The target was UPF0102 protein C0J27_02905, from Candidatus Babeliales.

Target sequence: MNNRSFGDAGEQFVVQYLQKNGFAVKAVNYRKFFGEIDIIACKKELYVFVEVKTRKSVTMPMGQLISRPKQQKIIKTAQTFIVEQKLQDYVYRFDVALVSVDGTGFCLEYIENAFTKPEHAYANNSY

Starting minibinder sequence: MKRKGRKYTREEKEKAKKKLQEELEKQYAKYEKKLEAAEAAGDAAAAEEARRKLRLLRLMASLLASFLEPPDDDVEAVKAMFSKTIRSIKQ

Here is the predicted structure of the unmutated complex.
Amino acid sequence: MNNRSFGDAGEQFVVQYLQKNGFAVKAVNYRKFFGEIDIIACKKELYVFVEVKTRKSVTMPMGQLISRPKQQKIIKTAQTFIVEQKLQDYVYRFDVALVSVDGTGFCLEYIENAFTKPEHAYANNSY
Amino acid sequence: MKRKGRKYTREEKEKAKKKLQEELEKQYAKYEKKLEAAEAAGDAAAAEEARRKLRLLRLMASLLASFLEPPDDDVEAVKAMFSKTIRSIKQ
């Protein structure tokens, strides 16, 4: 029996949001020894890799949502998922879901394309 | 066989990485030739199959660049992961 936290309930809220928006949730809490991804979901040819964060304040600078080291871990973990599942023909995106509580329930700010992988890591491909 | 990784030196990690890179390059060259032959024959299905495998091999090469760096990774887990995927490509 897992000791559930506010974070678990918030992640379930985001899962329901994604499903309501036509995504099929493929994994939650996908873990490797080098990183983890909170939610993986798919709609048509798009895979989204979602980091769920608890929002502690009304505003937060967008450039500080996910540190660069954390972004690299998420990218590496997502690329591993893509290779293992042979999803090389899919388009993928890294999103952030900001979850907060307003006394009666959860509130969500969903940020599409919150970060991308560095271009210098390899040549751009247009296949 | 899964084993707890032993401590690998930088040189041992570089050797393991190079060996995996060489295998990926070998597979890439193989499917480049298959793509060329399929295109010459006008075989669209074979060409698309080869293109899908080439895209996967390119992603694997990019991913490998991020593994086996100090202060580092479970070398045996990395080798197993890449070997498993290469075997599935050969099918």

All structures and outcomes described here were predicted by modelling and, however plausible, were not verified by experiment.

## Step 1: Position 62

Against the template (the best design so far, here the starting one), Ser62 to Trp in the binder's second helix was predicted to make a far poorer binder. Serine had only grazed the target's Gln79, whereas tryptophan packed against it. The binder's Leu59 also shifted from the target's Gln88 to Ile82 and Val83, suggesting that the large ring disturbed how the helix sat.

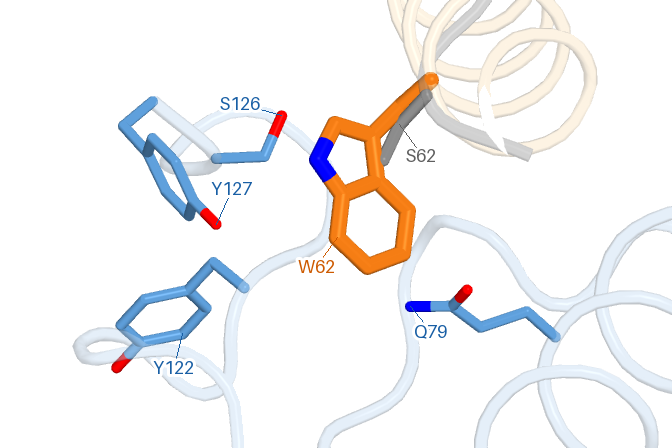
Ser62 to Trp near the target's Gln79, Tyr122, Ser126 and Tyr127, with the old side chain gray, the new one orange and target residues blue. The close-ups each come from a single predicted structure, whose polar contacts are dashed; a bond that most other predictions lack is treated as absent in the text.

## Step 2: Positions 56 and 77

With Leu56 to Phe in the second helix and Ala77 to Phe in the third, the binder was expected to bind much less avidly. Leu56 had rested against the target's Val83 and Gln88, and Ala77 against its Phe33. The variant could not be placed reliably on the target. Either ring might have crowded a snug site.

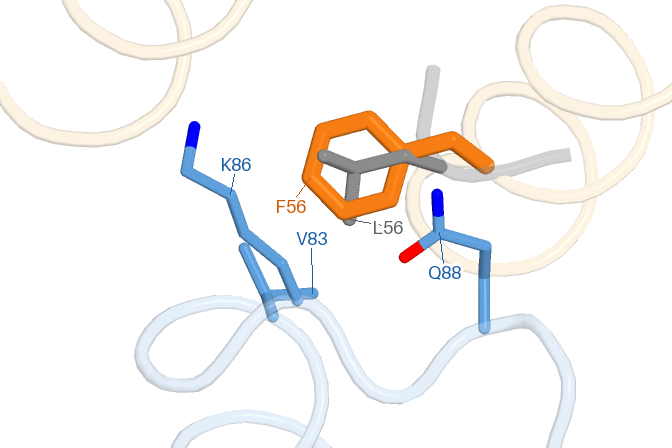
Leu56 to Phe beside the target's Val83, Lys86 and Gln88.

## Step 3: Position 55

Set against the template, the Arg55 to Tyr variant was predicted to bind far more weakly. From the second helix, arginine had lain against the target's Gln88 and formed a salt bridge with Asp89. With tyrosine, no dependable binding arrangement emerged, plausibly because a neutral ring could not replace that charge pairing.

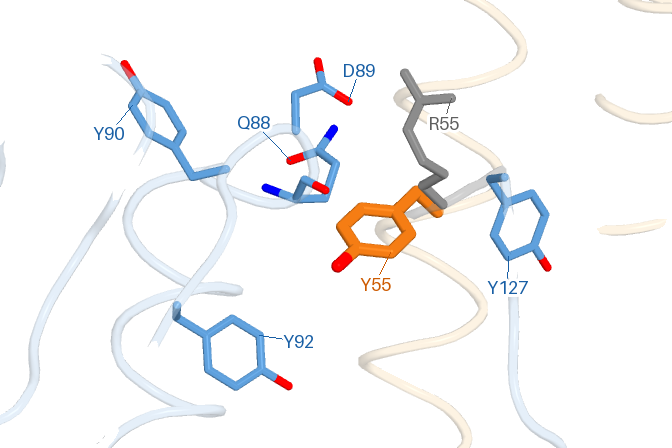
Arg55 to Tyr, overlaid on the template's pose, near the target's Gln88, Asp89 and Tyr92.

## Step 4: Positions 52 and 61

The next variant combined Arg52 to Ser and Ala61 to Leu, both in the second helix, and its computed binding was stronger than the template's. Arg52 had made a backbone hydrogen bond to the target's Gln88 and leaned on Asp89. Serine kept the backbone bond and added hydrogen bonds to Gln88 and Asp89, as suits a small hydroxyl group near a polar loop.

Leu61 reached the target's Tyr127, where alanine had made no lasting contact. Either substitution could have helped, and both were carried into the new template.

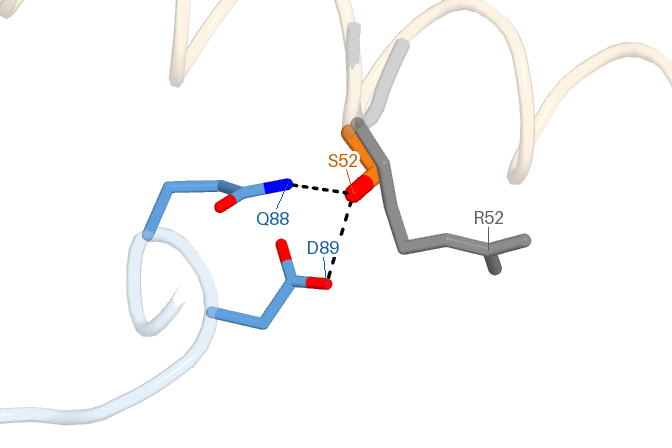
Arg52 to Ser beside the target's Gln88 and Asp89.

## Step 5: Positions 59 and 67

When Leu59 to Phe in the second helix and Phe67 to Tyr in the following loop were introduced, the predicted verdict was severe impairment. Phe59 kept leucine's contact with the target's Gln88 and also reached Ile82 and Tyr92. Tyr67 stayed against the target's Phe34 and Lys76 and added a hydrogen bond to Thr80. These gains did not explain the decline, but showed that more contact need not mean a better fit.

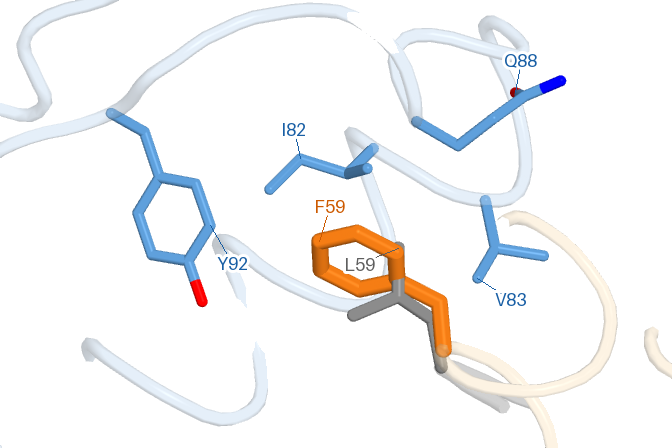
Leu59 to Phe among the target's Ile82, Val83, Gln88 and Tyr92.

## Step 6: Position 66

After Ser66 to Trp, late in the second helix, the template remained the better binder in the prediction. Serine's backbone hydrogen bond to the target's Lys76 gave way to tryptophan packing on Gln72, Ile75 and Lys76, while the binder's Met81 picked up the target's Glu84. The ring's broader contact apparently did not repay the cost of fitting it in.

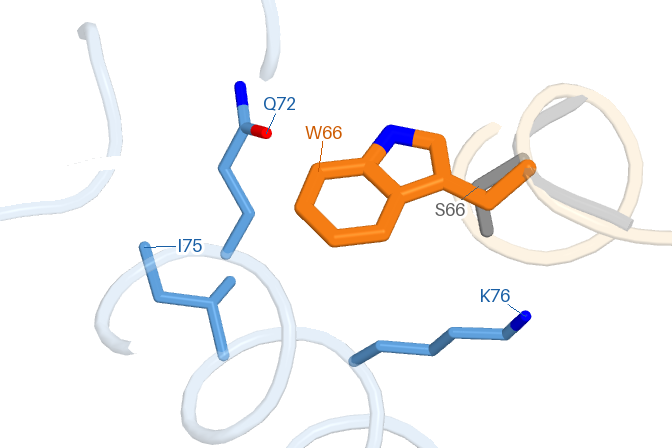
Ser66 to Trp beside the target's Gln72, Ile75 and Lys76.

## Step 7: Position 56

Against the template, Leu56 to Phe on its own was predicted to make a poorer binder. Phenylalanine touched the target's Val83 and Gln88 just as leucine had, but one helical turn away the binder's Ser52 lost its backbone hydrogen bond to Gln88. The extra bulk may have nudged the helix off the target's loop. The milder setback than in step 2 hinted that Phe77 had also hurt, although the templates differed.

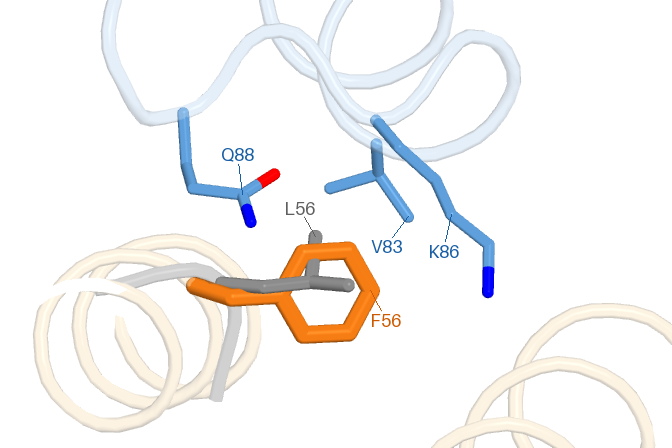
Leu56 to Phe, made alone, with the target's Val83, Lys86 and Gln88.

## Step 8: Position 59

With Leu59 to His, the binder was expected to bind less avidly. Like phenylalanine, histidine reached beyond the target's Gln88 to Ile82 and Tyr92, and the binder's Met81 gained Glu84.

However, the binder lost Ser52's backbone bond to Gln88, Asp73's salt bridge to Lys76 and Ala77's contact with Phe33. Such scattered losses suggested that a flat, polar ring here shifted the whole binder.

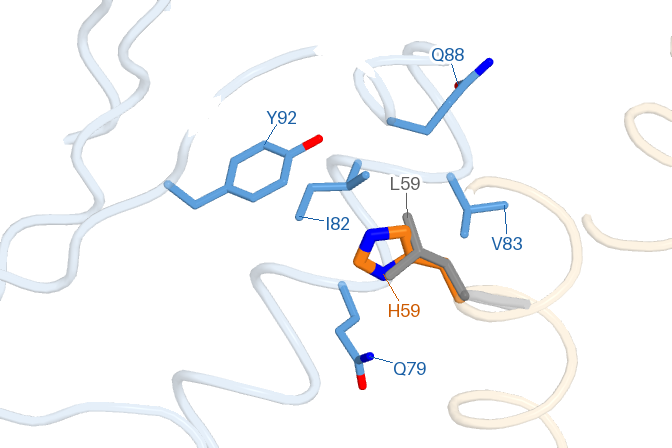
Leu59 to His among the target's Gln79, Ile82, Val83, Gln88 and Tyr92.

## Step 9: Position 58

Compared with the template, the Arg58 to Val variant bound more weakly in the model. Neither side chain at this second-helix position touched the target consistently, so contacts offered no explanation. Valine favors helices less than arginine does and removes a charge, either of which might have mattered.

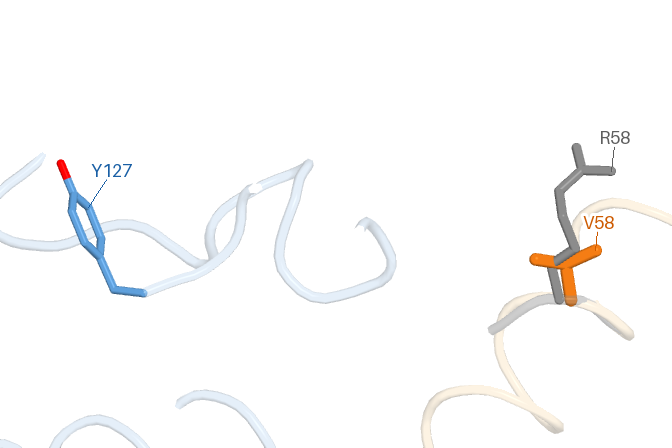
Arg58 to Val, shown with the target's Tyr127.

## Step 10: Position 59

For the Leu59 to Ile variant, computed binding was about on par with the template's. Isoleucine kept the contact with the target's Gln88 and added Gln79 and Val83, while the binder's Ser62 formed a hydrogen bond to Gln79. In exchange, the binder's Val78 left the target's Phe33 and its Met81 left Thr80. An aliphatic side chain of leucine's size seemed tolerated, but the template kept leucine.

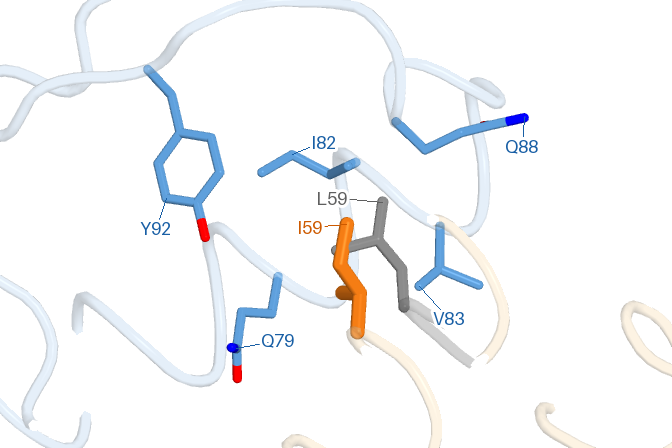
Leu59 to Ile among the target's Gln79, Ile82, Val83, Gln88 and Tyr92.

## Step 11: Positions 55 and 63

When Arg55 to Glu and Leu63 to Arg were introduced in the second helix, the forecast was heavy impairment. The model found no convincing placement for the variant. Glutamate put a negative charge where arginine had paired with the target's Asp89. Leu63 had nestled against the target's Lys76, Gln79 and Thr80, and arginine brought a positive charge toward that lysine. Repulsion at either site was plausible.

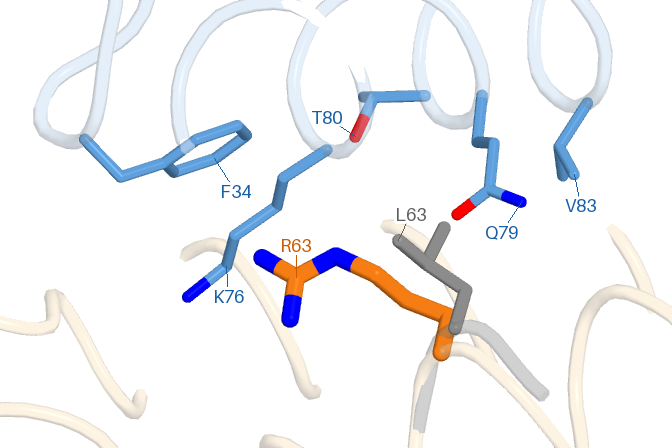
Leu63 to Arg, overlaid on the template's pose, near the target's Lys76, Gln79 and Thr80.

## Step 12: Positions 58 and 63

Once Arg58 to Gln was paired with Leu63 to Arg, the template was predicted to be much the better binder. Again no reliable complex emerged, even with Arg55 intact. Since position 58 had no stable target contact, suspicion fell on the loss of leucine's packing against the target's helix. Step 9, however, had warned that Arg58 could matter too.

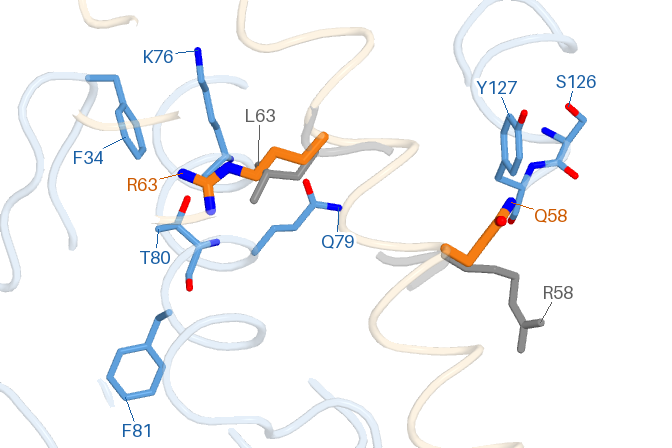
Arg58 to Gln and Leu63 to Arg, overlaid on the template's pose, with the target's Lys76, Gln79, Thr80 and Tyr127.

## Step 13: Positions 52 and 67

Against the template, Ser52 to Leu with Phe67 to Tyr was predicted to make a far poorer binder. The variant's position on the target was uncertain. Leucine lacked the hydroxyl with which serine could bond to the target's Gln88 and Asp89, while tyrosine added one where phenylalanine had met the target's Phe34 and Lys76. Either change could have been responsible.

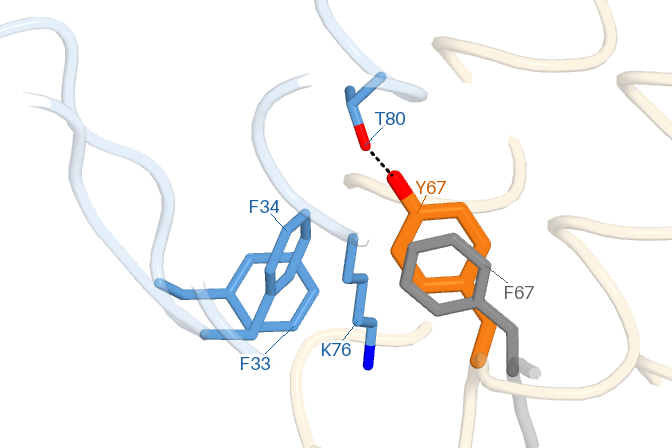
Phe67 to Tyr near the target's Phe33, Phe34, Lys76 and Thr80.

## Step 14: Position 61

With Leu61 to Gln, the binder was expected to bind about as before. Glutamine gave up leucine's contact with the target's Tyr127, and the binder's Asp73 and Val78 lost their links to Lys76 and Phe33, respectively. The Tyr127 contact thus looked dispensable, pointing indirectly to Ser52 as the likelier source of the gain in step 4. The template retained Leu61.

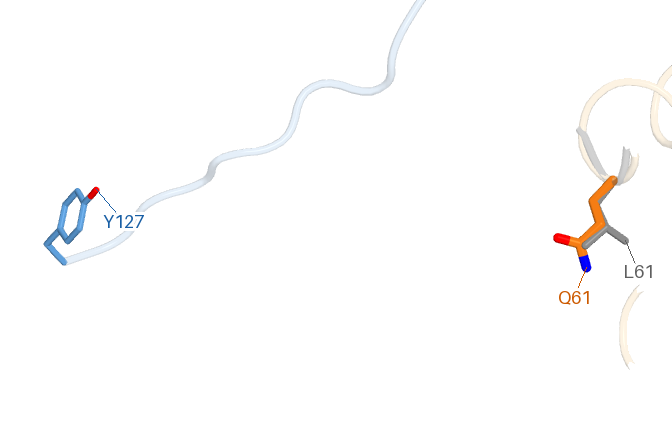
Leu61 to Gln beside the target's Tyr127.

## Step 15: Positions 58 and 60

Set against the template, the variant with Arg58 to Gln and Met60 to Glu was predicted to bind far more weakly. It had no trustworthy docked arrangement. Met60, in the second helix, had covered the target's Val83, and a carboxylate against that nonpolar side chain would shed water without finding a partner. This was a reasonable explanation, though the share of Gln58 remained unknown.

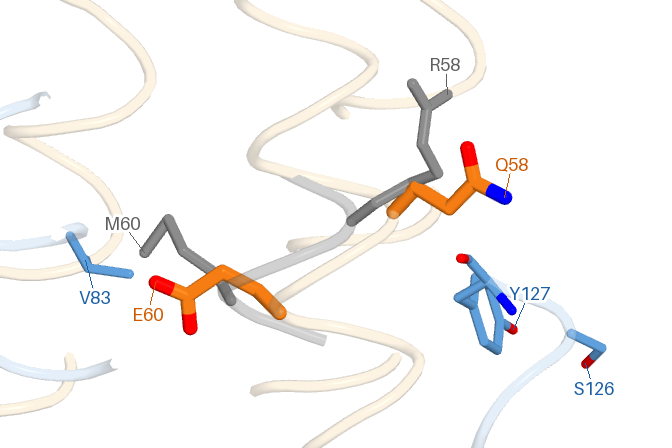
Met60 to Glu and Arg58 to Gln, overlaid on the template's pose, with the target's Val83, Ser126 and Tyr127.

## Step 16: Positions 55 and 63

The variant carrying Arg55 to Asn and Leu63 to Gln had computed binding far below the template's. It too could not be docked with any certainty. Both new side chains were neutral, so the repulsion proposed in step 11 could not be the whole story at these positions. Losing the salt bridge to the target's Asp89, the nonpolar packing against its helix, or both, was apparently enough.

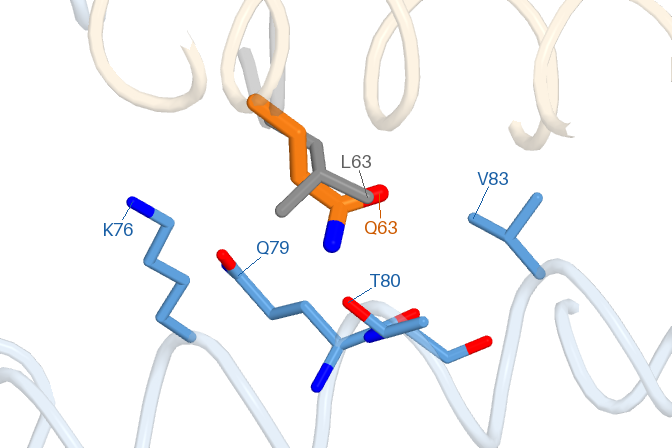
Leu63 to Gln, overlaid on the template's pose, near the target's Lys76, Gln79, Thr80 and Val83.

## Step 17: Positions 66 and 67

When Ser66 to His and Phe67 to Tyr were introduced, the predicted verdict was impairment. Histidine kept the backbone hydrogen bond to the target's Lys76 and also packed against it. Tyrosine retained phenylalanine's contacts and again bonded to Thr80.

Elsewhere, the binder's Met81 gained the target's Glu84, but its Ser52 lost the backbone bond to Gln88. Local gains may have cost the fit further along the helix, though neither substitution could be singled out.

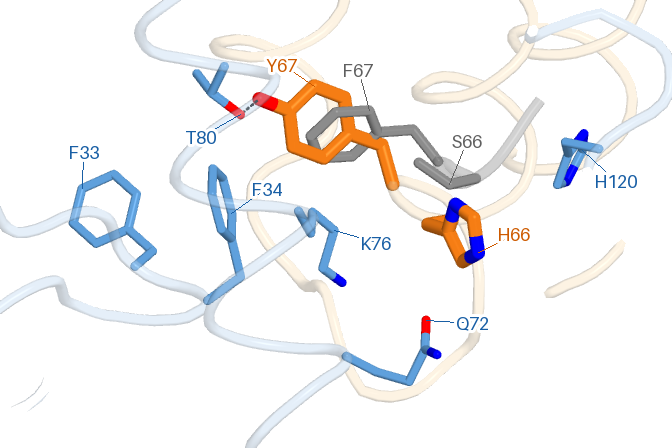
Phe67 to Tyr and Ser66 to His with the target's Phe33, Phe34, Gln72, Lys76 and Thr80.

## Step 18: Position 85

Once Thr85 to Phe was made in the third helix, the template was outperformed in predicted binding. Threonine had touched only the target's Val83, whereas phenylalanine spread across Val83 and Glu84. The binder's Phe67 gained the target's Phe33, its Met81 moved from Thr80 to Phe34, and its Ser88 lost a hydrogen bond to Lys86.

The ring probably found room to cover nonpolar surface, with closer packing around the target's phenylalanines outweighing the lost bond. This substitution was kept.

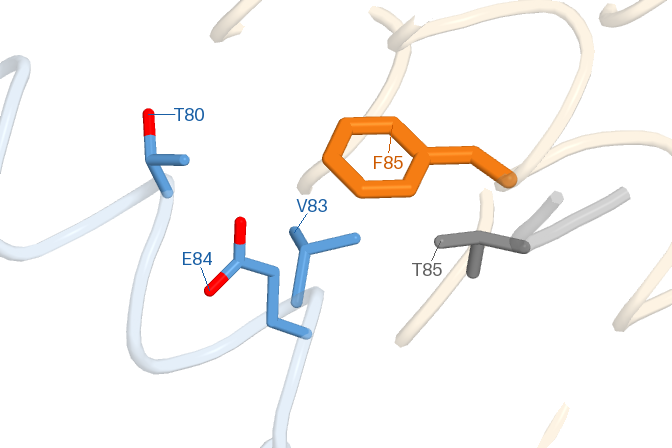
Thr85 to Phe beside the target's Thr80, Val83 and Glu84.

## The final design and the target's preferences

The best design overall carried Arg52 to Ser, Ala61 to Leu and Thr85 to Phe. It was predicted to bind better than the starting design, with a confidently modelled interface.

Final sequence: MKRKGRKYTREEKEKAKKKLQEELEKQYAKYEKKLEAAEAAGDAAAAEEARSKLRLLRLMLSLLASFLEPPDDDVEAVKAMFSKFIRSIKQ

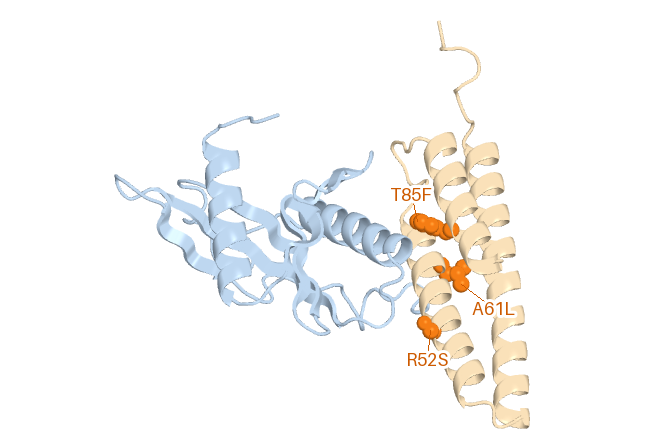
The final complex, with the target pale blue, the binder pale orange and the side chains that differ from the start as orange spheres.

At the target's Gln88 and Asp89 loop, the predictions favored a small hydrogen-bonding residue at binder position 52 and a positively charged arginine at 55. Along the target's helix from Lys76 to Glu84, they favored nonpolar side chains: Leu56, Met60 and Leu63, with leucine or isoleucine at 59 and an aromatic ring at 85. The binder's Phe67, Ala77, Val78 and Met81 covered the target's Phe33 and Phe34. Serine was preferred at 62 and 66, where the final design bonded to the target's Lys117 and Lys76, respectively. Position 61 accepted leucine or glutamine.

The predictions argued against rings at binder positions 56, 59, 62 and 66, and against replacing Arg55 or putting valine at 58. Polar or charged residues at 60 and 63, Tyr67 and Phe77 also looked unfavorable, although these were tried only in combinations. Added bulk paid off in the model at position 85 on the third helix, while rings along the second helix fared worse even when they added contacts.